# A helical minibinder against a thioredoxin family protein

Target, a thioredoxin family protein (possibly one domain of it): MKLLVFTKKDCPNCPPAKKLAKDLEKDFLVVIYDISEVDSLAEAQFYGVMSTPSLILVDEYDKEIRSWRGTTPSKEEILKYKS

Starting binder, 94 residues: DSEEEIKEFIEKVLEVILRKLEKIEESGKDNPEMFQQAEKSFVRVMILAEEAGLEDDPRIRELERRVRRLIVRLRRRRRRRGGDRRRRRRDDDN

Folding the sequences together gives this model.
Amino acid sequence: MKLLVFTKKDCPNCPPAKKLAKDLEKDFLVVIYDISEVDSLAEAQFYGVMSTPSLILVDEYDKEIRSWRGTTPSKEEILKYKS
Amino acid sequence: DSEEEIKEFIEKVLEVILRKLEKIEESGKDNPEMFQQAEKSFVRVMILAEEAGLEDDPRIRELERRVRRLIVRLRRRRRRRGGDRRRRRRDDDN
Repeated sequence: MKLLVFTKKDCPNCPPAKKLAKDLEKDFLVVIYDISEVDSLAEAQFYGVMSTPSLILVDEYDKEIRSWRGTTPSKEEILKYKS
Repeated sequence: DSEEEIKEFIEKVLEVILRKLEKIEESGKDNPEMFQQAEKSFVRVMILAEEAGLEDDPRIRELERRVRRLIVRLRRRRRRRGGDRRRRRRDDDN
């Protein structure tokens, strides 16, 4: 199970999402995508990410389990999905 | 954004689509949500390629053909599984 975190440069709401991503590294495989980079933007296109920050929880086959788009959830909300 | 940047973006999107479709094929599991998302992403990126005048670029054409082949192969796999459950109509399946 992976947590995908989409951010960009000059994103005033992204610092809380980046902090949350760091805090969750012990609980999930966390992948941070800076959509200023073309590889990350391509992933954002696939998942239909239209705003930052966005967090998407995916299974081992990259299937979306849950998403929080344009907002940062609480740590507790994300931890509900940890088995 | 230069034409080179747009070309690179289109290539990277097509590569993402290929990886997702390959994961569906490798799993052997039915994953209709991911398949539909891959199809939508493919349509959108090929529209962008046409608008950018890049649909005939050799690398983009190669990636497009690989994506189309995999989509067709996965559709045939799903029809084969679904065909065994058609009770109301008998189609020639030979």

The site comprised a helical stretch of the target from Val38 to Tyr47, the loop from Glu60 to Glu64, and nearby Lys2, Gly48 and Arg69. The binder's helix 1 ran across the helical stretch to the loop, while helix 2 lay beside target Gln45 and Phe46.

All structures and binding effects here came from a computational model, and none was measured. Each variant mutated the best binder so far, the incumbent, and was compared with it.

## Helix 1 and the target's acidic residues

K12W+K23I was predicted to be severely damaging. Binder Lys12 and Lys23 had formed salt bridges with target Asp39 and Asp62, respectively, which hydrophobic replacements cannot do. The model found no reliable placement for this variant, so its contacts were unknown.

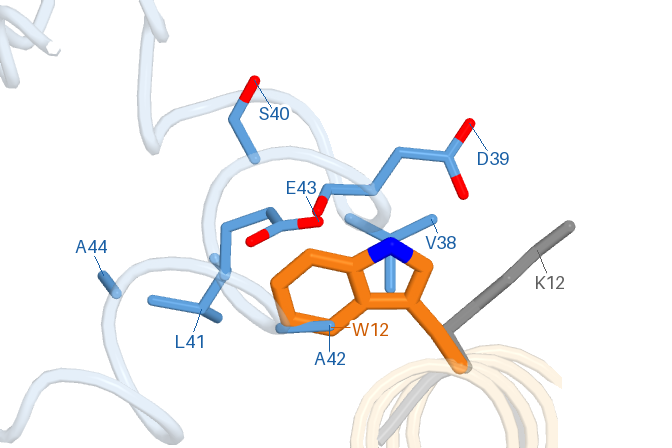
K12W laid onto the earlier pose near target Val38 and Asp39, with the old side chain gray, the new one orange and target residues blue. Each close-up shows one of several predicted models, with close polar atoms joined by dashes; some don't hold up in repeat predictions, and the text doesn't count them.

With V13I+K20E, the modelled interaction got weaker. Binder Ile13 still packed against target Ala42 and Gln45. Glu20, however, gave up the lysine's salt bridges to target Glu43 and Asp62 and its hydrogen bond to Tyr47. It also put negative charge beside Asp62, making the charge reversal the likelier cause.

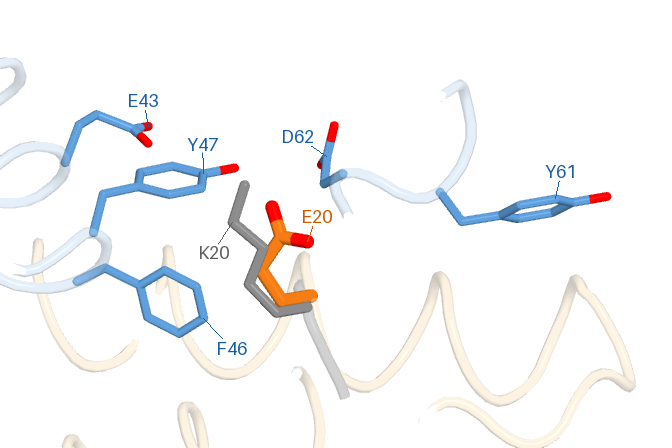
K20E with target Glu43, Phe46, Tyr47 and Asp62.

## Helix 2 beside target Phe46

E26A+Q37R was predicted to be advantageous and became the incumbent. Binder Gln37 had touched target Phe46 and hydrogen-bonded to its backbone. The longer Arg37 packed against Phe46 and Tyr47, bonded to the Tyr47 backbone and formed a salt bridge with Glu64, despite the target's Arg69 nearby. Binder position 26 had no lasting contact before or after, so arginine probably supplied the gain, though it was not tested alone.

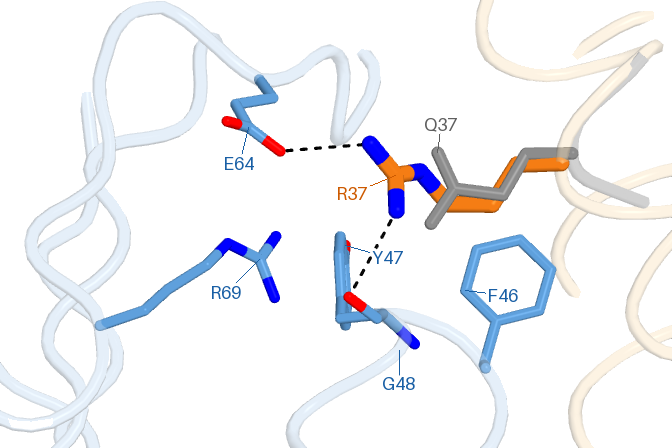
Q37R with target Phe46, Tyr47, Glu64 and Arg69.

E33D+A38Y was far less likely to bind, by the model, which could not place it confidently. Binder Glu33 had lain near the like-charged target Glu64, and aspartate retained that charge. Binder Ala38 had rested against target Phe46, where a tyrosine ring may have lacked room.

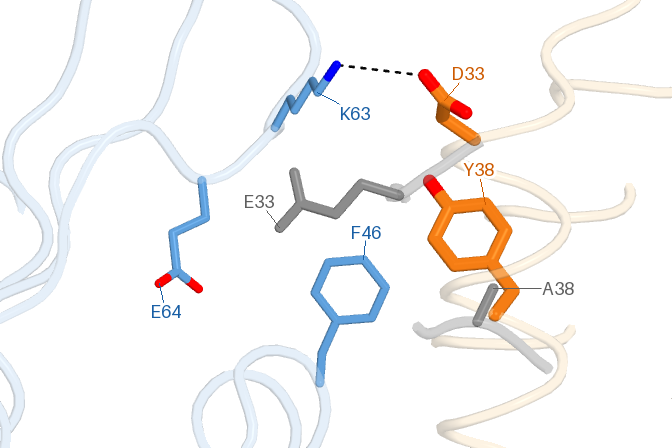
E33D+A38Y with target Phe46, Lys63 and Glu64.

F9Y+A38K was predicted to be very harmful. On helix 1, Tyr9 kept the phenylalanine's contacts with target Val38 and Leu41 but lost Gln45. Binder Lys38 still touched target Phe46, yet a long, charged side chain may have fitted poorly in a space suited to alanine.

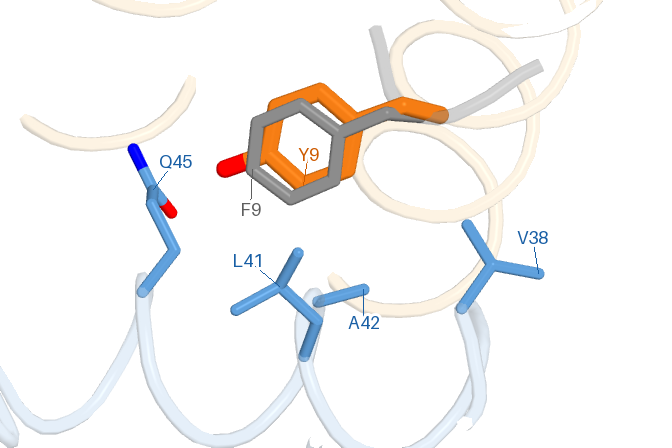
F9Y with target Val38, Leu41 and Gln45.

## Along the target helix

E8D+K20A weakened the modelled interaction. The shorter binder Asp8 scarcely reached target Val38. Ala20 kept contact with target Phe46 but lost Tyr47 and the salt bridges to Glu43 and Asp62. Nothing repulsive replaced the lysine, suggesting that removing its charge and reach could be costly in itself.

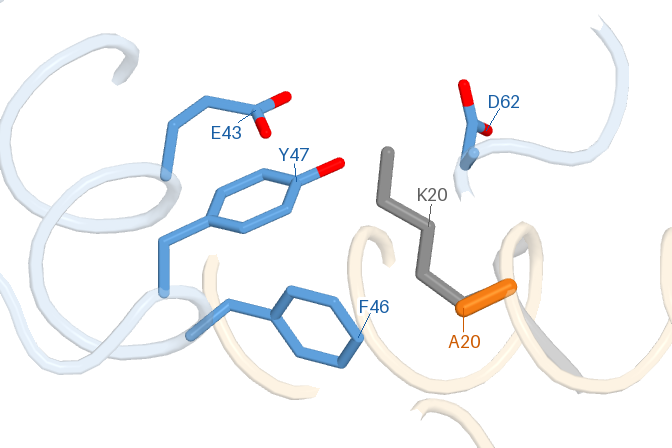
K20A with target Glu43, Phe46, Tyr47 and Asp62.

For K20L+R37N, the predicted damage was large. Binder Leu20 packed against target Phe46 and Asp62 but could form no salt bridge. Asn37 only grazed target Phe46, losing the arginine's links to Tyr47 and Glu64. Farther along helix 2, Ser41 and Arg44 lost hydrogen bonds to target Gln45, suggesting that the disturbance had spread.

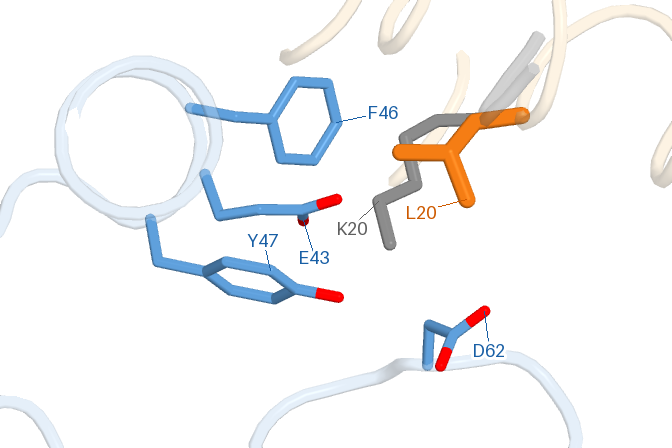
K20L with target Glu43, Phe46, Tyr47 and Asp62.

The model rated K12I+V13N much less likely to bind. Binder Ile12 preserved packing against target Val38 and Asp39, but not the salt bridge. Asn13 lost target Gln45 and brought a polar amide against Ala42, where valine's hydrophobic surface was probably a better match.

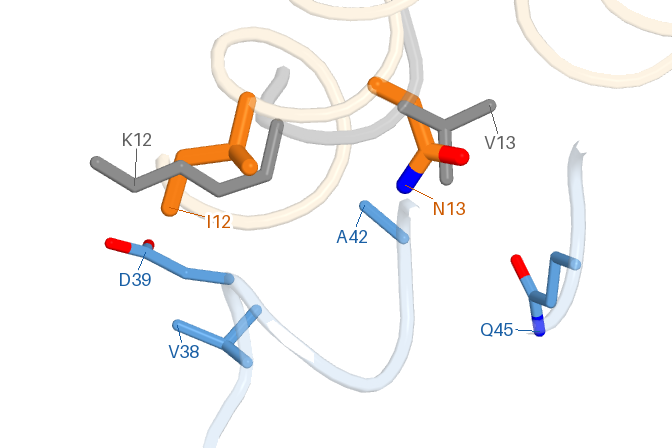
K12I+V13N with target Val38, Asp39, Ala42 and Gln45.

V13S+R37F made the modelled interaction much weaker. The small binder Ser13 was almost out of contact with target Ala42 and Gln45. Phe37 packed against target Phe46, but its ring could replace neither the hydrogen bond to Tyr47 nor the salt bridge to Glu64.

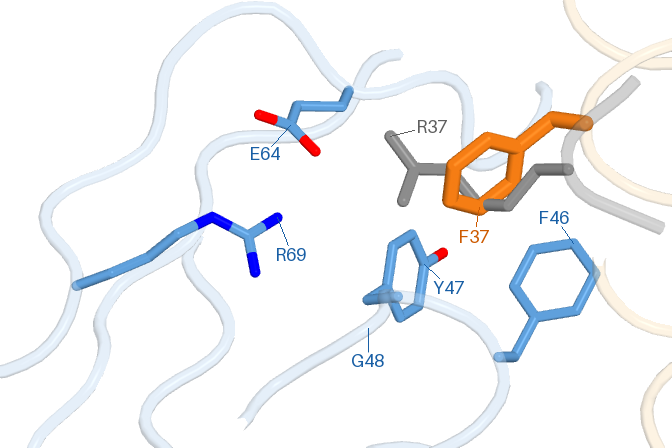
R37F with target Phe46, Tyr47 and Glu64.

F9L+K12H was predicted to be harmful. Binder Leu9 still met target Val38 and Leu41 but no longer Gln45, which also lost its hydrogen bonds with binder Ser41. His12, usually uncharged at neutral pH, touched target Val38 and Asp39 without a salt bridge. Either mutation could have contributed.

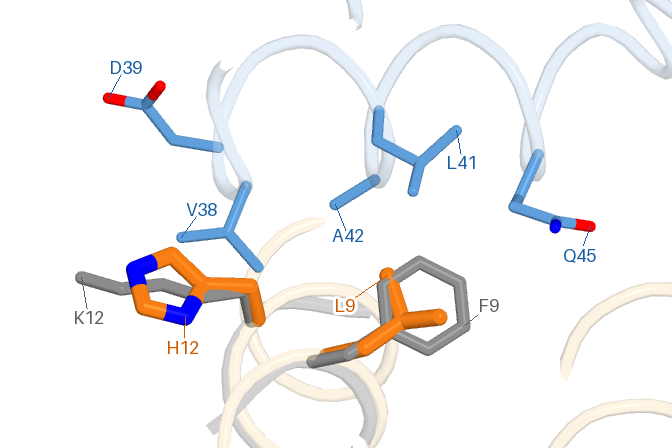
F9L+K12H with target Val38, Asp39, Leu41 and Gln45.

K12L+V16A was much less likely to bind, by the model. Binder Leu12 likewise kept the packing while losing the salt bridge to target Asp39. Binder Val16 had fitted against target Ala42, Glu43 and Phe46, whereas alanine only brushed Glu43, probably leaving a gap in the middle of the interface.

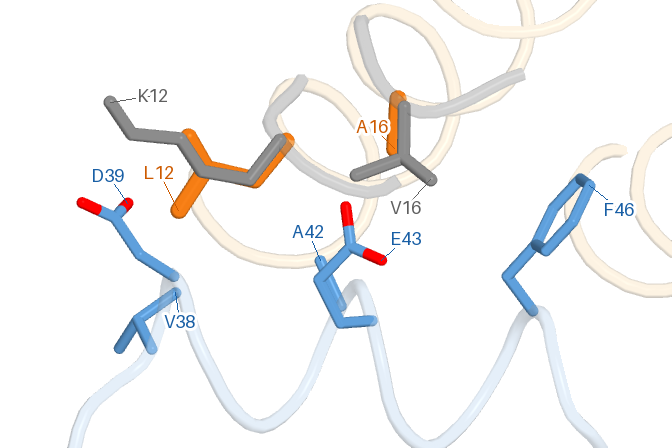
K12L+V16A with target Val38, Asp39, Ala42, Glu43 and Phe46.

K12N+A38W was predicted to be highly damaging, and no dependable pose emerged. Asparagine removed the charge facing target Asp39, while tryptophan added bulk where the binder had met target Phe46. Both fitted earlier patterns at these positions, but their effects could not be separated.

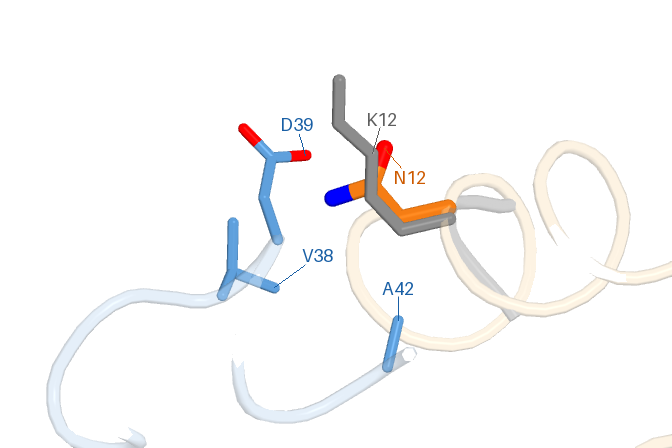
K12N laid onto the earlier pose near target Val38, Asp39 and Ala42.

## The target loop and its surroundings

F9Y+K23R was predicted to be tolerated, with little change, and the incumbent stayed. This time binder Tyr9 retained target Val38, Leu41 and Gln45, which pointed to A38K as the likelier problem in the earlier F9Y variant. Binder Arg23 lost packing against target Tyr61 and Asp62 but preserved the Asp62 salt bridge and a hydrogen bond to the Glu60 backbone.

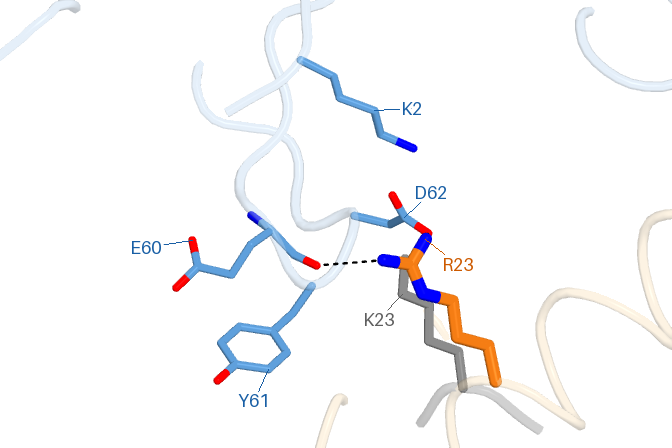
K23R with target Lys2, Glu60, Tyr61 and Asp62.

With E3L+N31V, the modelled interaction got stronger, and this variant became the incumbent. In the loop between the binder's helices, Asn31 had only skimmed target Tyr61 and Lys63. Valine packed against both, a sensible match for an aromatic ring and a lysine's hydrocarbon stem. Binder position 3 made no persistent contact, so Val31 was the more plausible source of the gain, although a helix-stabilizing effect of Leu3 remained possible.

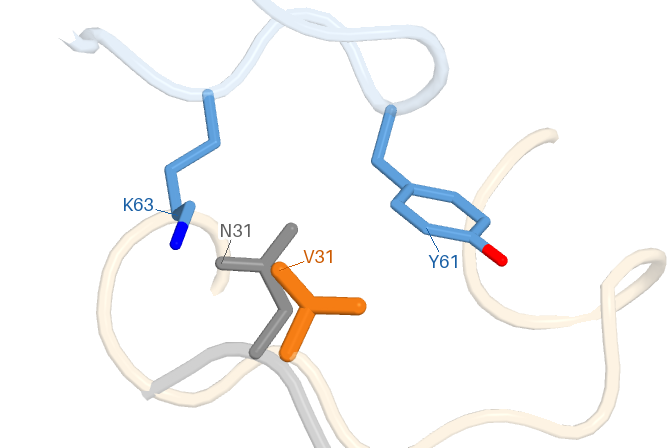
N31V with target Tyr61 and Lys63.

K29L+V31I was predicted to be harmless but offered no clear gain, so it was not kept. Binder Leu29 packed against target Tyr61 as lysine had, suggesting that charge mattered little there. Ile31 kept target Tyr61 and lost Lys63, while binder Lys23 regained contact with Tyr61.

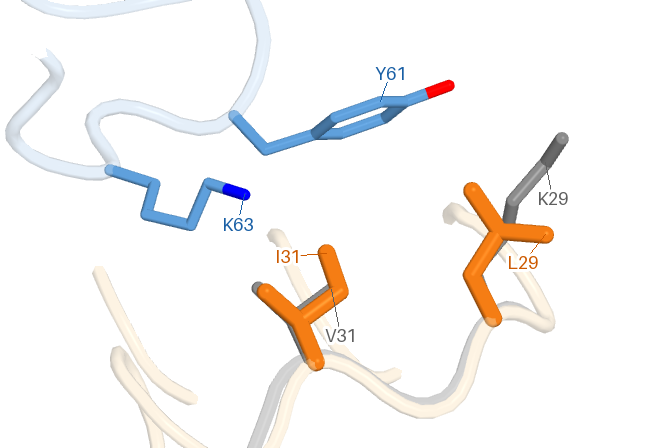
K29L+V31I with target Tyr61 and Lys63.

R19N+K20I left the binder far less likely to bind, by the model. Binder Asn19 lost steady contact with the target, and Ile20 offered only packing against target Phe46 and Asp62. The salt bridges from these positions to target Glu43 and Asp62 disappeared, as did binder Val31's packing against the target loop.

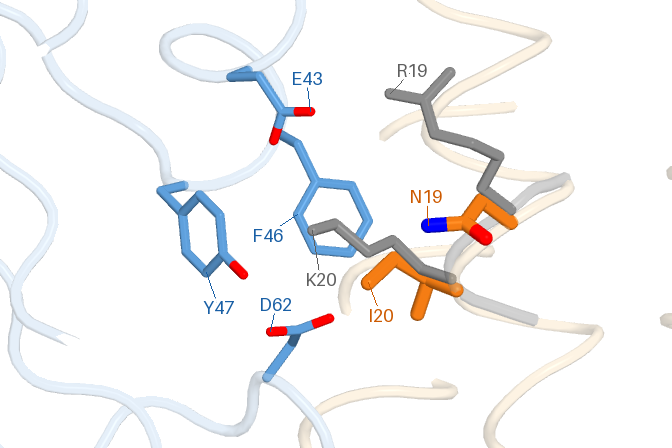
R19N+K20I with target Glu43, Phe46 and Asp62.

V31M+R37Q was predicted to be damaging. Binder Met31 kept target Tyr61 but lost Lys63, a loss that had been tolerated with isoleucine. Gln37 returned to its original contacts with target Phe46, giving up Tyr47 and Glu64, so the missing arginine was the likelier explanation.

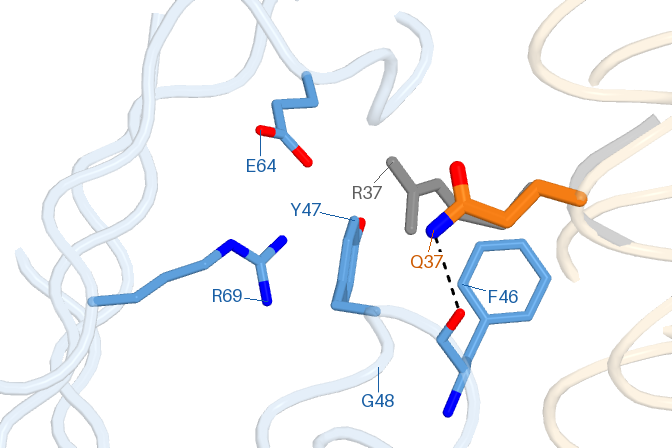
R37Q with target Phe46, Tyr47, Glu64 and Arg69.

## The complete design

The best design carried E3L+E26A+N31V+Q37R. By the model, it was far more likely to bind than the starting binder, and its interface was confidently predicted.

Final binder: DSLEEIKEFIEKVLEVILRKLEKIEASGKDVPEMFQRAEKSFVRVMILAEEAGLEDDPRIRELERRVRRLIVRLRRRRRRRGGDRRRRRRDDDN

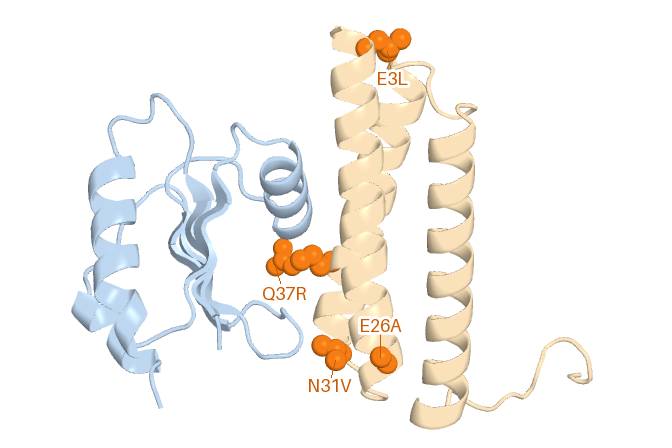
The final complex, with the target pale blue, the binder pale orange and side chains that differ from the start as orange spheres.

## What this target wants

Since mutations came in pairs, preferences at single positions remained inferences. The predictions favored positive charge facing the target's acidic residues: binder Lys12 at Asp39, Arg19 and Lys20 at Glu43, and Lys20 with lysine or arginine at position 23 at Asp62. On helix 2, they favored Arg37, which packed against target Phe46 and Tyr47 while reaching Glu64.

They also favored closely fitted nonpolar side chains: an aromatic ring at binder position 9 against target Val38 and Leu41, valines at 13 and 16 around target Ala42, and valine or isoleucine at 31 against target Tyr61. Binder Met34, never varied, also packed against target Phe46, Asp62 and Lys63.

The changes to avoid, by these predictions, were removing the positive charge at binder positions 12, 20 or 37, making position 13 polar, shrinking Val16, and enlarging Ala38 beside target Phe46.